User: The target is the Pathogenicity locus protein from Gammaproteobacteria, possibly just one domain of it.

Target sequence: MAFSAVEKNALLSVKGVGPTVIKRFEEIGIDSFEKLAVQDAKTIAEMVASMLKTTCWKNSPQALAAIEGAILRARQGC

Starting antibody Fv, numbered sequentially along each chain: VH: QVQLVQSGAEVKKPGASVKVSCKASGYTFTDYGINWMRQAPGQGLEWMGWIYPDYGITKYADKFQGRVTFTLDTSISTAYMELSRLRSDDTAVYYCARPLTTTSPFAYWGQGTLVTVSS VL: DVVMTQSPLSLPVTLGQPASISCRSSQSVHIILQRFGLHWYLQKPGQSPQLLIYKASNRASGVPDRFSGSGSGTDFTLKISRVEAEDVGVYYCMQGFQLPLTFGQGTKLEIK

A model of the two together, with the target as the first chain:
Amino acid sequence: MAFSAVEKNALLSVKGVGPTVIKRFEEIGIDSFEKLAVQDAKTIAEMVASMLKTTCWKNSPQALAAIEGAILRARQGC
Amino acid sequence: QVQLVQSGAEVKKPGASVKVSCKASGYTFTDYGINWMRQAPGQGLEWMGWIYPDYGITKYADKFQGRVTFTLDTSISTAYMELSRLRSDDTAVYYCARPLTTTSPFAYWGQGTLVTVSS
Amino acid sequence: DVVMTQSPLSLPVTLGQPASISCRSSQSVHIILQRFGLHWYLQKPGQSPQLLIYKASNRASGVPDRFSGSGSGTDFTLKISRVEAEDVGVYYCMQGFQLPLTFGQGTKLEIK
Repeated sequence: MAFSAVEKNALLSVKGVGPTVIKRFEEIGIDSFEKLAVQDAKTIAEMVASMLKTTCWKNSPQALAAIEGAILRARQGC
Repeated sequence: QVQLVQSGAEVKKPGASVKVSCKASGYTFTDYGINWMRQAPGQGLEWMGWIYPDYGITKYADKFQGRVTFTLDTSISTAYMELSRLRSDDTAVYYCARPLTTTSPFAYWGQGTLVTVSS
Repeated sequence: DVVMTQSPLSLPVTLGQPASISCRSSQSVHIILQRFGLHWYLQKPGQSPQLLIYKASNRASGVPDRFSGSGSGTDFTLKISRVEAEDVGVYYCMQGFQLPLTFGQGTKLEIK
């Protein structure tokens, strides 16, 4: 499953959120604003880090800020 | 220490509106959202939606979209839920709640406000 | 919408005996994300709901260790190792994984 075109365009406007960040969300099962809006940035970062077998995402202030921005955007809706 | 105190019970006729208040204390009001649930007599819990103080962001469950409005008064740390065009099946106890962290679980609940809609 | 189905809906239990409550979600979603959004509440008679278990298995502050939560996939379980009189009430599971947030129908625990 994937974000809708409207959702994806909205996410791409968020600082630090590009196609790679959106792809990571989809890979851990977050593929709609309804799912993203309820998330917590640390949990997402940990899940992506675990999936990629690295600690880069969960320890990066830039990644956490991008994820938080994406969550806030999802709470606004389309 | 976190406390949510709701306004008193209300009796309304069909077609009227009701506005329930939820006064928060024991934490920084703008750090957390306020969620609203209801529970019809002898029935389960139902999520109505949320409001986030810092952003003014509201989300309403589809069932209530167009009939419910959430507002805030941050100067007195109070959230409001207004439900319009009341009908008898809106009779319920209405709860406000604050999540533990960002969106869930709901760790702190108001005492509930009974709204009775009868002709 | 994700439908949360509890069983049993009525649970008479003898004091001191174990009790088990099941919660099943209608959607098969990423197991880890669903687990993080699965919570349990107890509503004692005449009271507001209180948080009991969050993220499937974490006890809320002040909750006795005779309460435990487990589960994976679409199936989650709340267990009480030894039921006490104060455990009487209605137990609700809730999913916080996606909007709208949804509760199970409730399980009424009574002492028989």

Expert: The structures and binding changes here come from a computational model, not from measurement.

User: Is complex formation favoured or disfavoured by tyrosine in place of heavy Ile57, tryptophan in place of heavy Thr103 and aspartate in place of light Leu99?

Expert: Strongly disfavoured, the model predicts. Originally, heavy Ile57 rests against target Arg75 and Gln76, while heavy Thr103 and light Leu99 both touch target Val38. Bulk or charge beside that greasy valine may fit poorly, but the mutant has no reliable pose to show it.

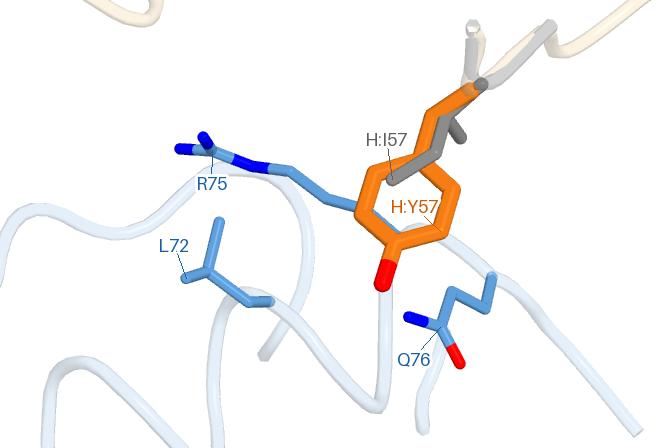
Tyrosine (orange) in place of heavy Ile57 (gray), overlaid on the earlier pose, with target Leu72, Arg75 and Gln76 (blue). The close-ups each come from a single predicted structure, whose polar contacts are dashed; the text goes by what most predictions agree on, which may be fewer bonds.

User: Before I order tryptophan in place of heavy Ile57, glutamine in place of light Phe36 and asparagine in place of light Gly96, do they hurt binding?

Expert: Yes, predicted binding suffers badly. Light Phe36 normally covers target Thr43 and Met47, which a polar glutamine may do less well. The model cannot place this mutant with confidence, so the cause stays open.

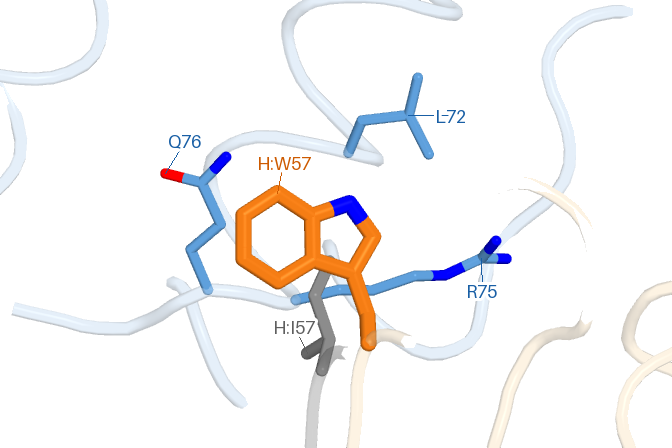
Tryptophan in place of heavy Ile57, with target Leu72, Arg75 and Gln76.

User: Should I worry about isoleucine in place of heavy Tyr55, glutamine in place of light Phe36 and arginine in place of light Leu99?

Expert: Yes, binding is predicted to worsen sharply. The original side chains meet target Leu72, Met47 and Val38, respectively. Disturbing that hydrophobic packing is a plausible cost, though again no dependable pose emerges.

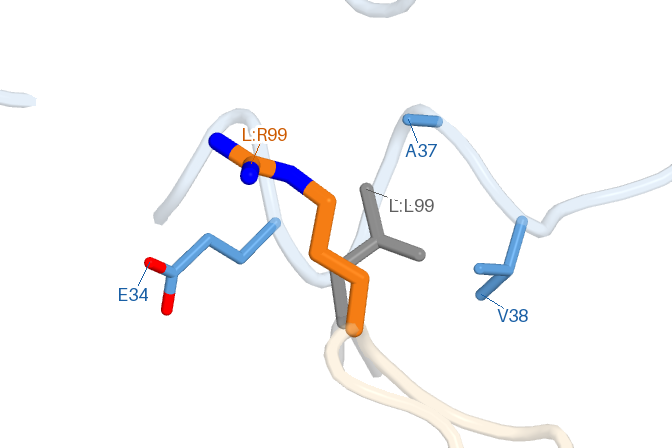
Arginine in place of light Leu99, overlaid on the earlier pose, with target Glu34, Ala37 and Val38.

User: How would you describe the impact of phenylalanine in place of heavy Tyr52, histidine in place of heavy Thr103 and valine in place of light Leu99?

Expert: Negative, by prediction. Phenylalanine keeps the contact with target Arg75, and histidine adds hydrogen bonds to that arginine and the target Asp40 backbone. The shorter valine no longer reaches target Val38, which may outweigh those gains.

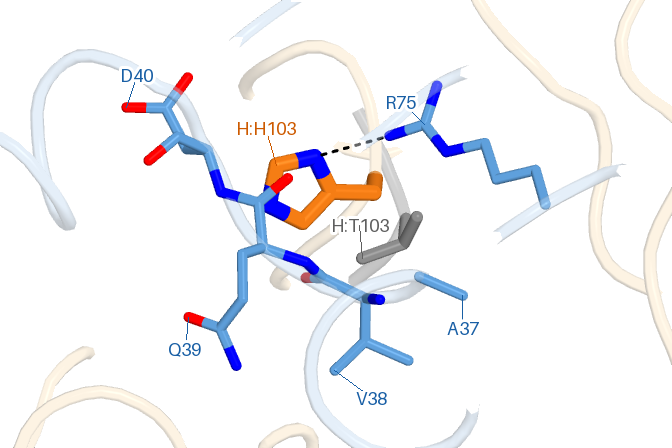
Histidine in place of heavy Thr103, with target Val38, Asp40 and Arg75.

User: Can I order glutamine in place of heavy Ile57 and isoleucine in place of both light Leu33 and light Phe97 without losing binding?

Expert: No, binding is expected to drop. Light Leu33 nestles against target Gly29, Ile30 and Met47, whereas isoleucine, branched nearer the backbone, only grazes the methionine. The glutamine also loses target Gln76. Shape may matter here as much as hydrophobicity.

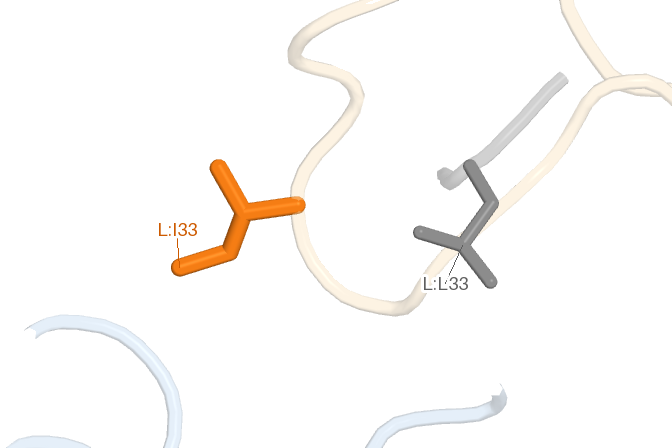
Isoleucine in place of light Leu33, with the old binder overlaid on the new pose and no target residue near enough to draw.

User: Would a mutant with aspartate in place of heavy Gly33, lysine in place of heavy Thr101 and proline in place of light Ile31 outcompete the starting design?

Expert: Yes, the model suggests it would, and it becomes the working design. None of these positions had a steady target contact. Now heavy Asp33 forms a salt bridge with target Arg75, and heavy Lys101 lies against target Asp40, while light Pro31 still has no partner. Complementary charge plausibly helps, though no substitution is isolated.

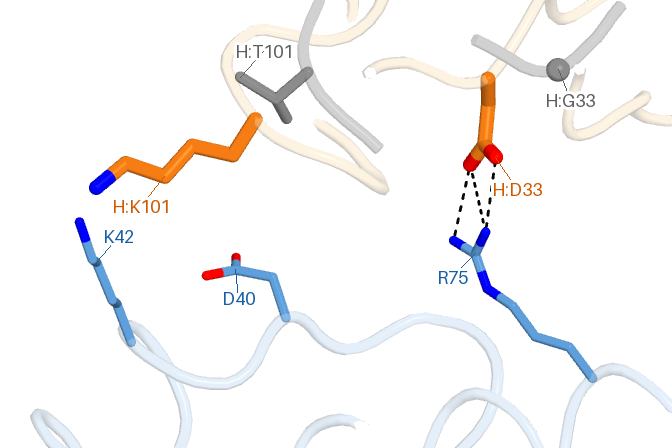
Lysine in place of heavy Thr101 and aspartate in place of heavy Gly33, with target Asp40, Lys42 and Arg75.

User: Is complex formation favoured or disfavoured by threonine in place of both heavy Lys101 and heavy Ser104, with asparagine in place of light His30?

Expert: Heavily disfavoured in the model. Heavy position 101 lets go of target Asp40, and the asparagine gives up target Met51 while bonding to the target Glu27 backbone. Heavy Asp33 also loses its salt bridge, so some damage may be indirect.

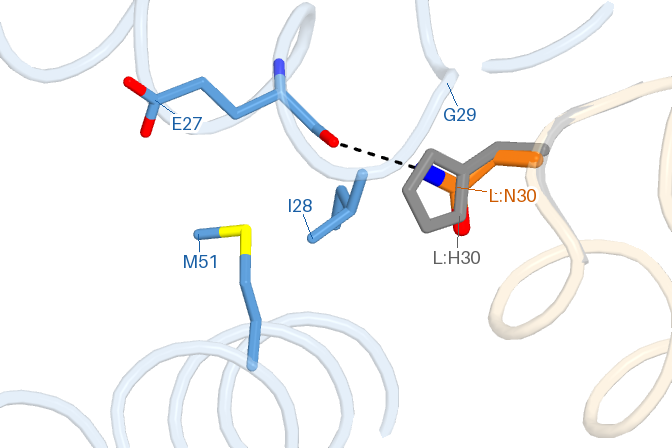
Asparagine in place of light His30, with target Glu27, Ile28, Gly29 and Met51.

User: Before tyrosine in place of heavy Thr103 and asparagine in place of light His30 go on the order sheet, do they hurt binding?

Expert: Yes, computed binding falls steeply. Tyrosine reaches target Arg75 but sacrifices threonine's hydrogen bond to the target Val38 backbone. Asparagine keeps histidine's neighbours this time, and the contacts do not readily explain so large a drop.

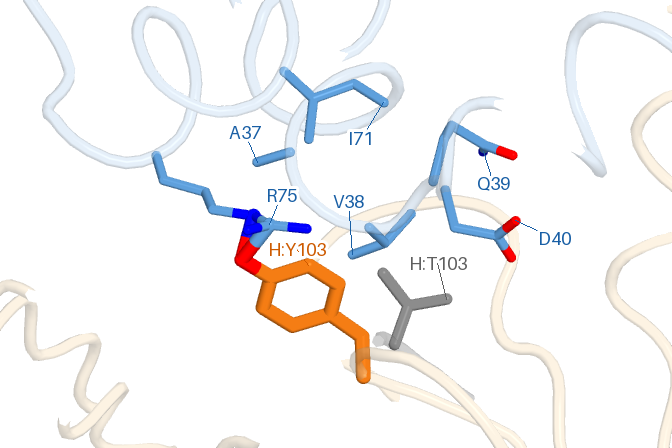
Tyrosine in place of heavy Thr103, with target Val38, Asp40, Ile71 and Arg75.

User: Should I worry about aspartate in place of heavy Tyr52 and isoleucine in place of light Gly96?

Expert: No, they are predicted to enhance binding, and both join the working design. The tyrosine only brushes target Arg75, whereas aspartate pairs with its positive charge. Light Ile96, like the glycine, only skims target Val38. The backbones of heavy Thr102 and Thr103 also gain hydrogen bonds to target Asp40, which may contribute.

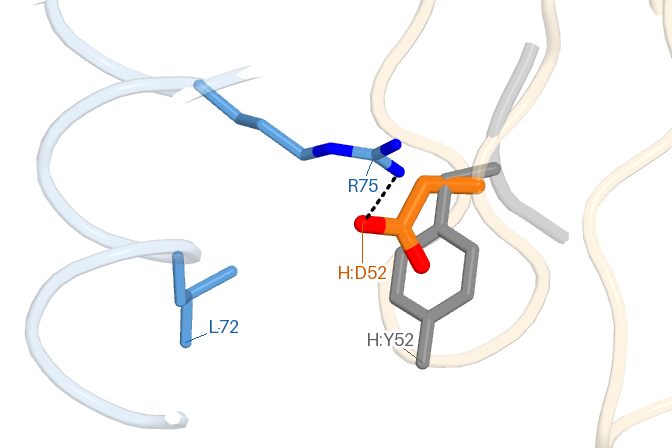
Aspartate in place of heavy Tyr52, with target Leu72 and Arg75.

User: What is the impact of leucine in place of both heavy Lys59 and light Phe36?

Expert: Very negative, the model says. Light Phe36 spans target Thr43, Glu46 and Met47, but the smaller leucine keeps only the methionine. Heavy Leu59 hardly reaches target Arg75, and heavy Thr102 and Thr103 lose their bonds to target Asp40. The broad ring may help seat the antibody.

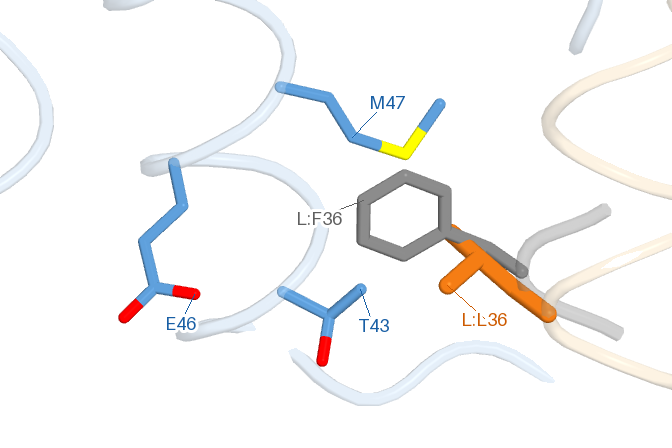
Leucine in place of light Phe36, with target Thr43, Glu46 and Met47.

User: Can I order serine in place of heavy Asp52 and methionine in place of light Phe97 without losing binding?

Expert: Yes, predicted binding holds about steady, and the working design stays as it is. Serine gives up the salt bridge to target Arg75, suggesting that bridge is dispensable, perhaps because heavy Asp33 supplies another. Light position 97 makes only glancing contact either way.

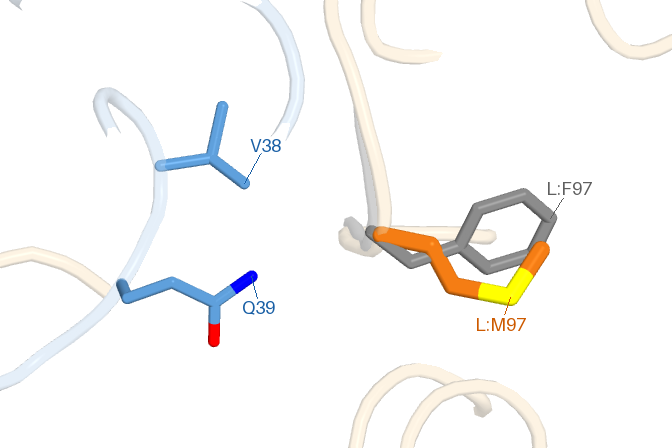
Methionine in place of light Phe97, with target Val38 and Gln39.

User: Would a mutant with glutamine in place of light His30, methionine in place of light Phe36 and tryptophan in place of light Phe97 outcompete the working design?

Expert: No, it is predicted to lose. Glutamine bonds to the target Glu27 backbone but leaves target Met51, methionine drops target Glu46, and tryptophan remains peripheral. Light Ile32 also slips off target Met51, so thinner coverage of that helix is a plausible cause.

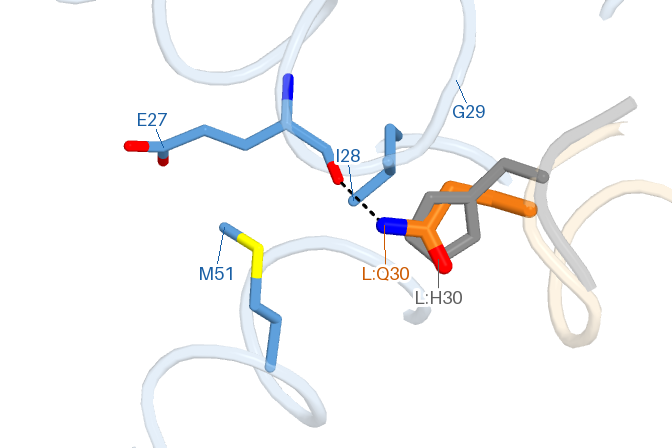
Glutamine in place of light His30, with target Glu27, Ile28, Gly29 and Met51.

User: Is complex formation favoured or disfavoured by lysine in place of heavy Asp54, threonine in place of heavy Lys101 and tyrosine in place of heavy Thr103?

Expert: Favoured, the model predicts, and all three enter the working design. Heavy Tyr103 trades threonine's bonds to the backbone of target Val38 and Gln39 for packing against target Ile71 and Arg75 and a hydrogen bond to target Glu68. Heavy Thr101 bonds to target Asp40, which lysine only grazes, while heavy Lys54 has no steady contact. Both the tyrosine and the threonine appear in earlier losing mutants, so their value probably depends on the surrounding sequence.

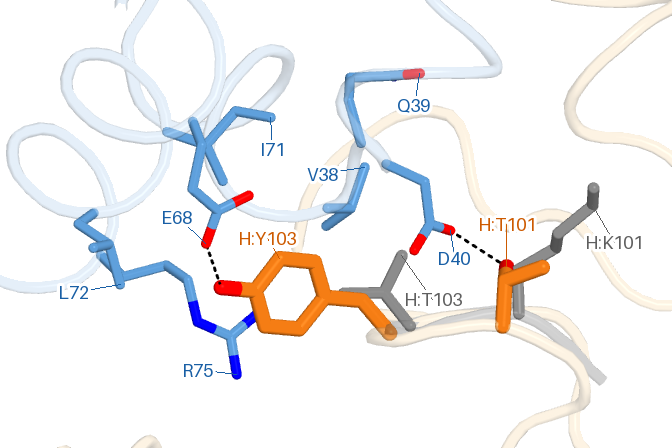
Tyrosine in place of heavy Thr103 and threonine in place of heavy Lys101, with target Asp40, Glu68, Ile71 and Arg75.

User: Before I order threonine in place of heavy Ser104, arginine in place of light Leu33 and valine in place of light Leu99, do they hurt binding?

Expert: Yes, modelled binding suffers greatly. Heavy Ser104 hydrogen-bonds to target Asp40, and threonine does not, despite keeping a hydroxyl. Valine again falls short of target Val38, and arginine brings charge against hydrophobic target Ile28, Ile30 and Met47. Each could contribute.

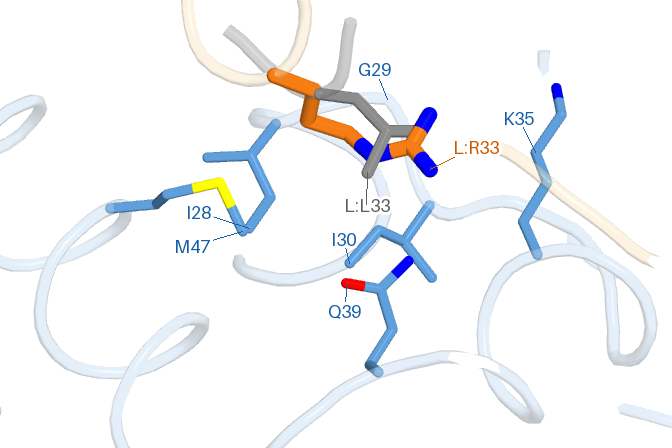
Arginine in place of light Leu33, with target Ile28, Ile30, Lys35 and Met47.

User: Should I worry about glutamate in place of heavy Asp33, isoleucine in place of heavy Thr101 and threonine in place of light Ile32?

Expert: Yes, binding is predicted to be far weaker. Glutamate keeps the charge yet loses the salt bridge to target Arg75, hinting that length matters. Isoleucine has no hydroxyl for target Asp40, and light Thr32 keeps target Met47 but loses target Ile28 and Met51.

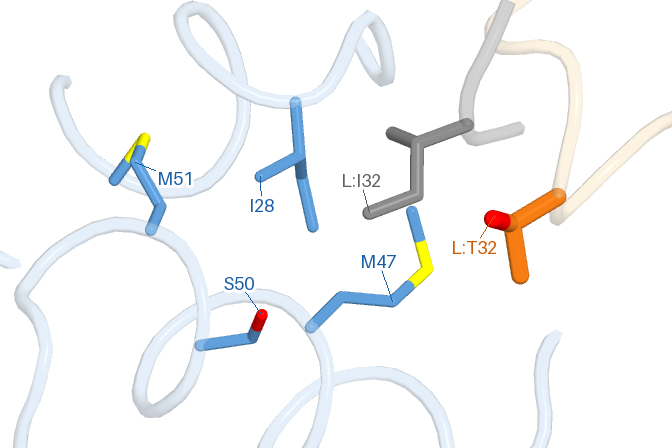
Threonine in place of light Ile32, with target Ile28, Met47 and Met51.

User: How would you describe the impact of histidine in place of heavy Thr101, leucine in place of heavy Tyr103 and glutamate in place of light Gln98?

Expert: Negative, according to the model. Both heavy positions lose their hydrogen bonds to target Asp40, and leucine lacks tyrosine's reach to target Glu68, Ile71 and Arg75. Glutamate touches target Lys35 as glutamine does, so the heavy substitutions look the likelier cause.

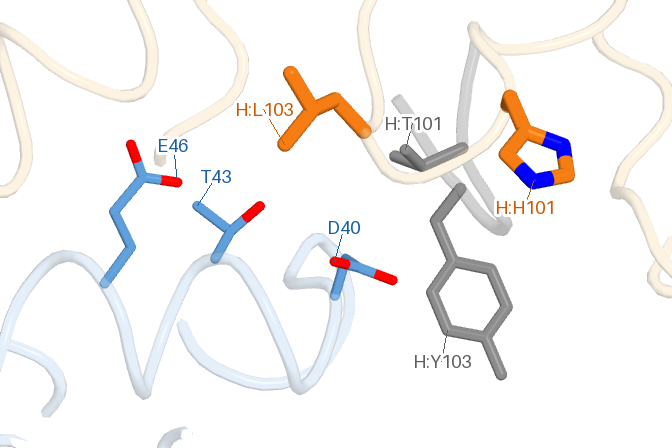
Leucine in place of heavy Tyr103 and histidine in place of heavy Thr101, the old binder overlaid on the new pose, with target Asp40, Thr43 and Glu46.

User: Can I order glutamine in place of heavy Asp33, glutamate in place of light Gln98 and histidine in place of light Leu99 without losing binding?

Expert: No, a large drop is expected. Neutral glutamine loses the salt bridge to target Arg75. Histidine still touches target Val38, but heavy Trp50 comes away from target Ala37 and Val38. New salt bridges from heavy Asp52 and Lys59 apparently cannot compensate.

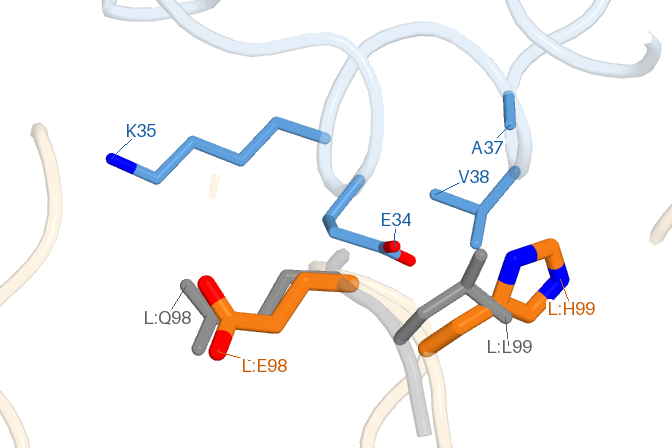
Histidine in place of light Leu99 and glutamate in place of light Gln98, with target Glu34, Lys35, Ala37 and Val38.

User: Would a mutant with methionine in place of heavy Tyr55, glutamine in place of light Phe97 and glycine in place of light Leu99 outcompete the working design?

Expert: No, it is predicted to lose by a wide margin. Methionine keeps target Leu72 and glutamine stays peripheral, but glycine loses leucine's backbone bond to target Glu34 and its packing against target Val38. Heavy Trp50 also leaves that valine, suggesting the leucine supports the surrounding patch.

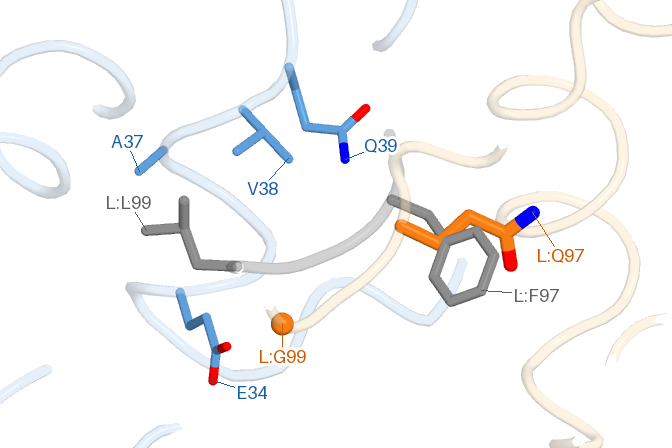
Glycine in place of light Leu99 and glutamine in place of light Phe97, with target Glu34, Ala37, Val38 and Gln39.

User: Which design comes out best, and what does this target want?

Expert: The working design, predicted to bind far better than the start, with a confidently modelled interface. It carries heavy Asp33, Asp52, Lys54 and Tyr103, plus light Pro31 and Ile96.

Its sequence: VH: QVQLVQSGAEVKKPGASVKVSCKASGYTFTDYDINWMRQAPGQGLEWMGWIDPKYGITKYADKFQGRVTFTLDTSISTAYMELSRLRSDDTAVYYCARPLTTYSPFAYWGQGTLVTVSS VL: DVVMTQSPLSLPVTLGQPASISCRSSQSVHPILQRFGLHWYLQKPGQSPQLLIYKASNRASGVPDRFSGSGSGTDFTLKISRVEAEDVGVYYCMQIFQLPLTFGQGTKLEIK

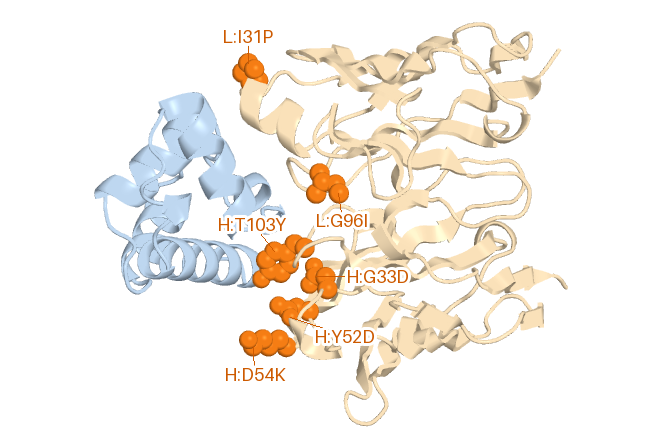
The final complex, with the target pale blue, the binder pale orange and side chains that differ from the start as orange spheres.

Because substitutions come in groups, single-position preferences are inferences. On the heavy chain, the predictions favour a short acid at 33 facing target Arg75, and small hydroxyl residues at 101 and 104 that join the loop backbone in bonding to target Asp40. In that setting, heavy Tyr103 reaches target Glu68 and Ile71, while heavy Trp50, Tyr55 and Ile57 supply further packing.

On the light chain, they favour His30, Ile32, Leu33 and an aromatic Phe36 over the hydrophobic surface around target Ile28, Met47 and Met51. Light Leu99 holds target Glu34 and Val38, and light Lys55 pairs with target Glu46. The predictions argue against shrinking or charging the hydrophobic side chains, lengthening or neutralising heavy Asp33, and disturbing the hydrogen bonds around target Asp40.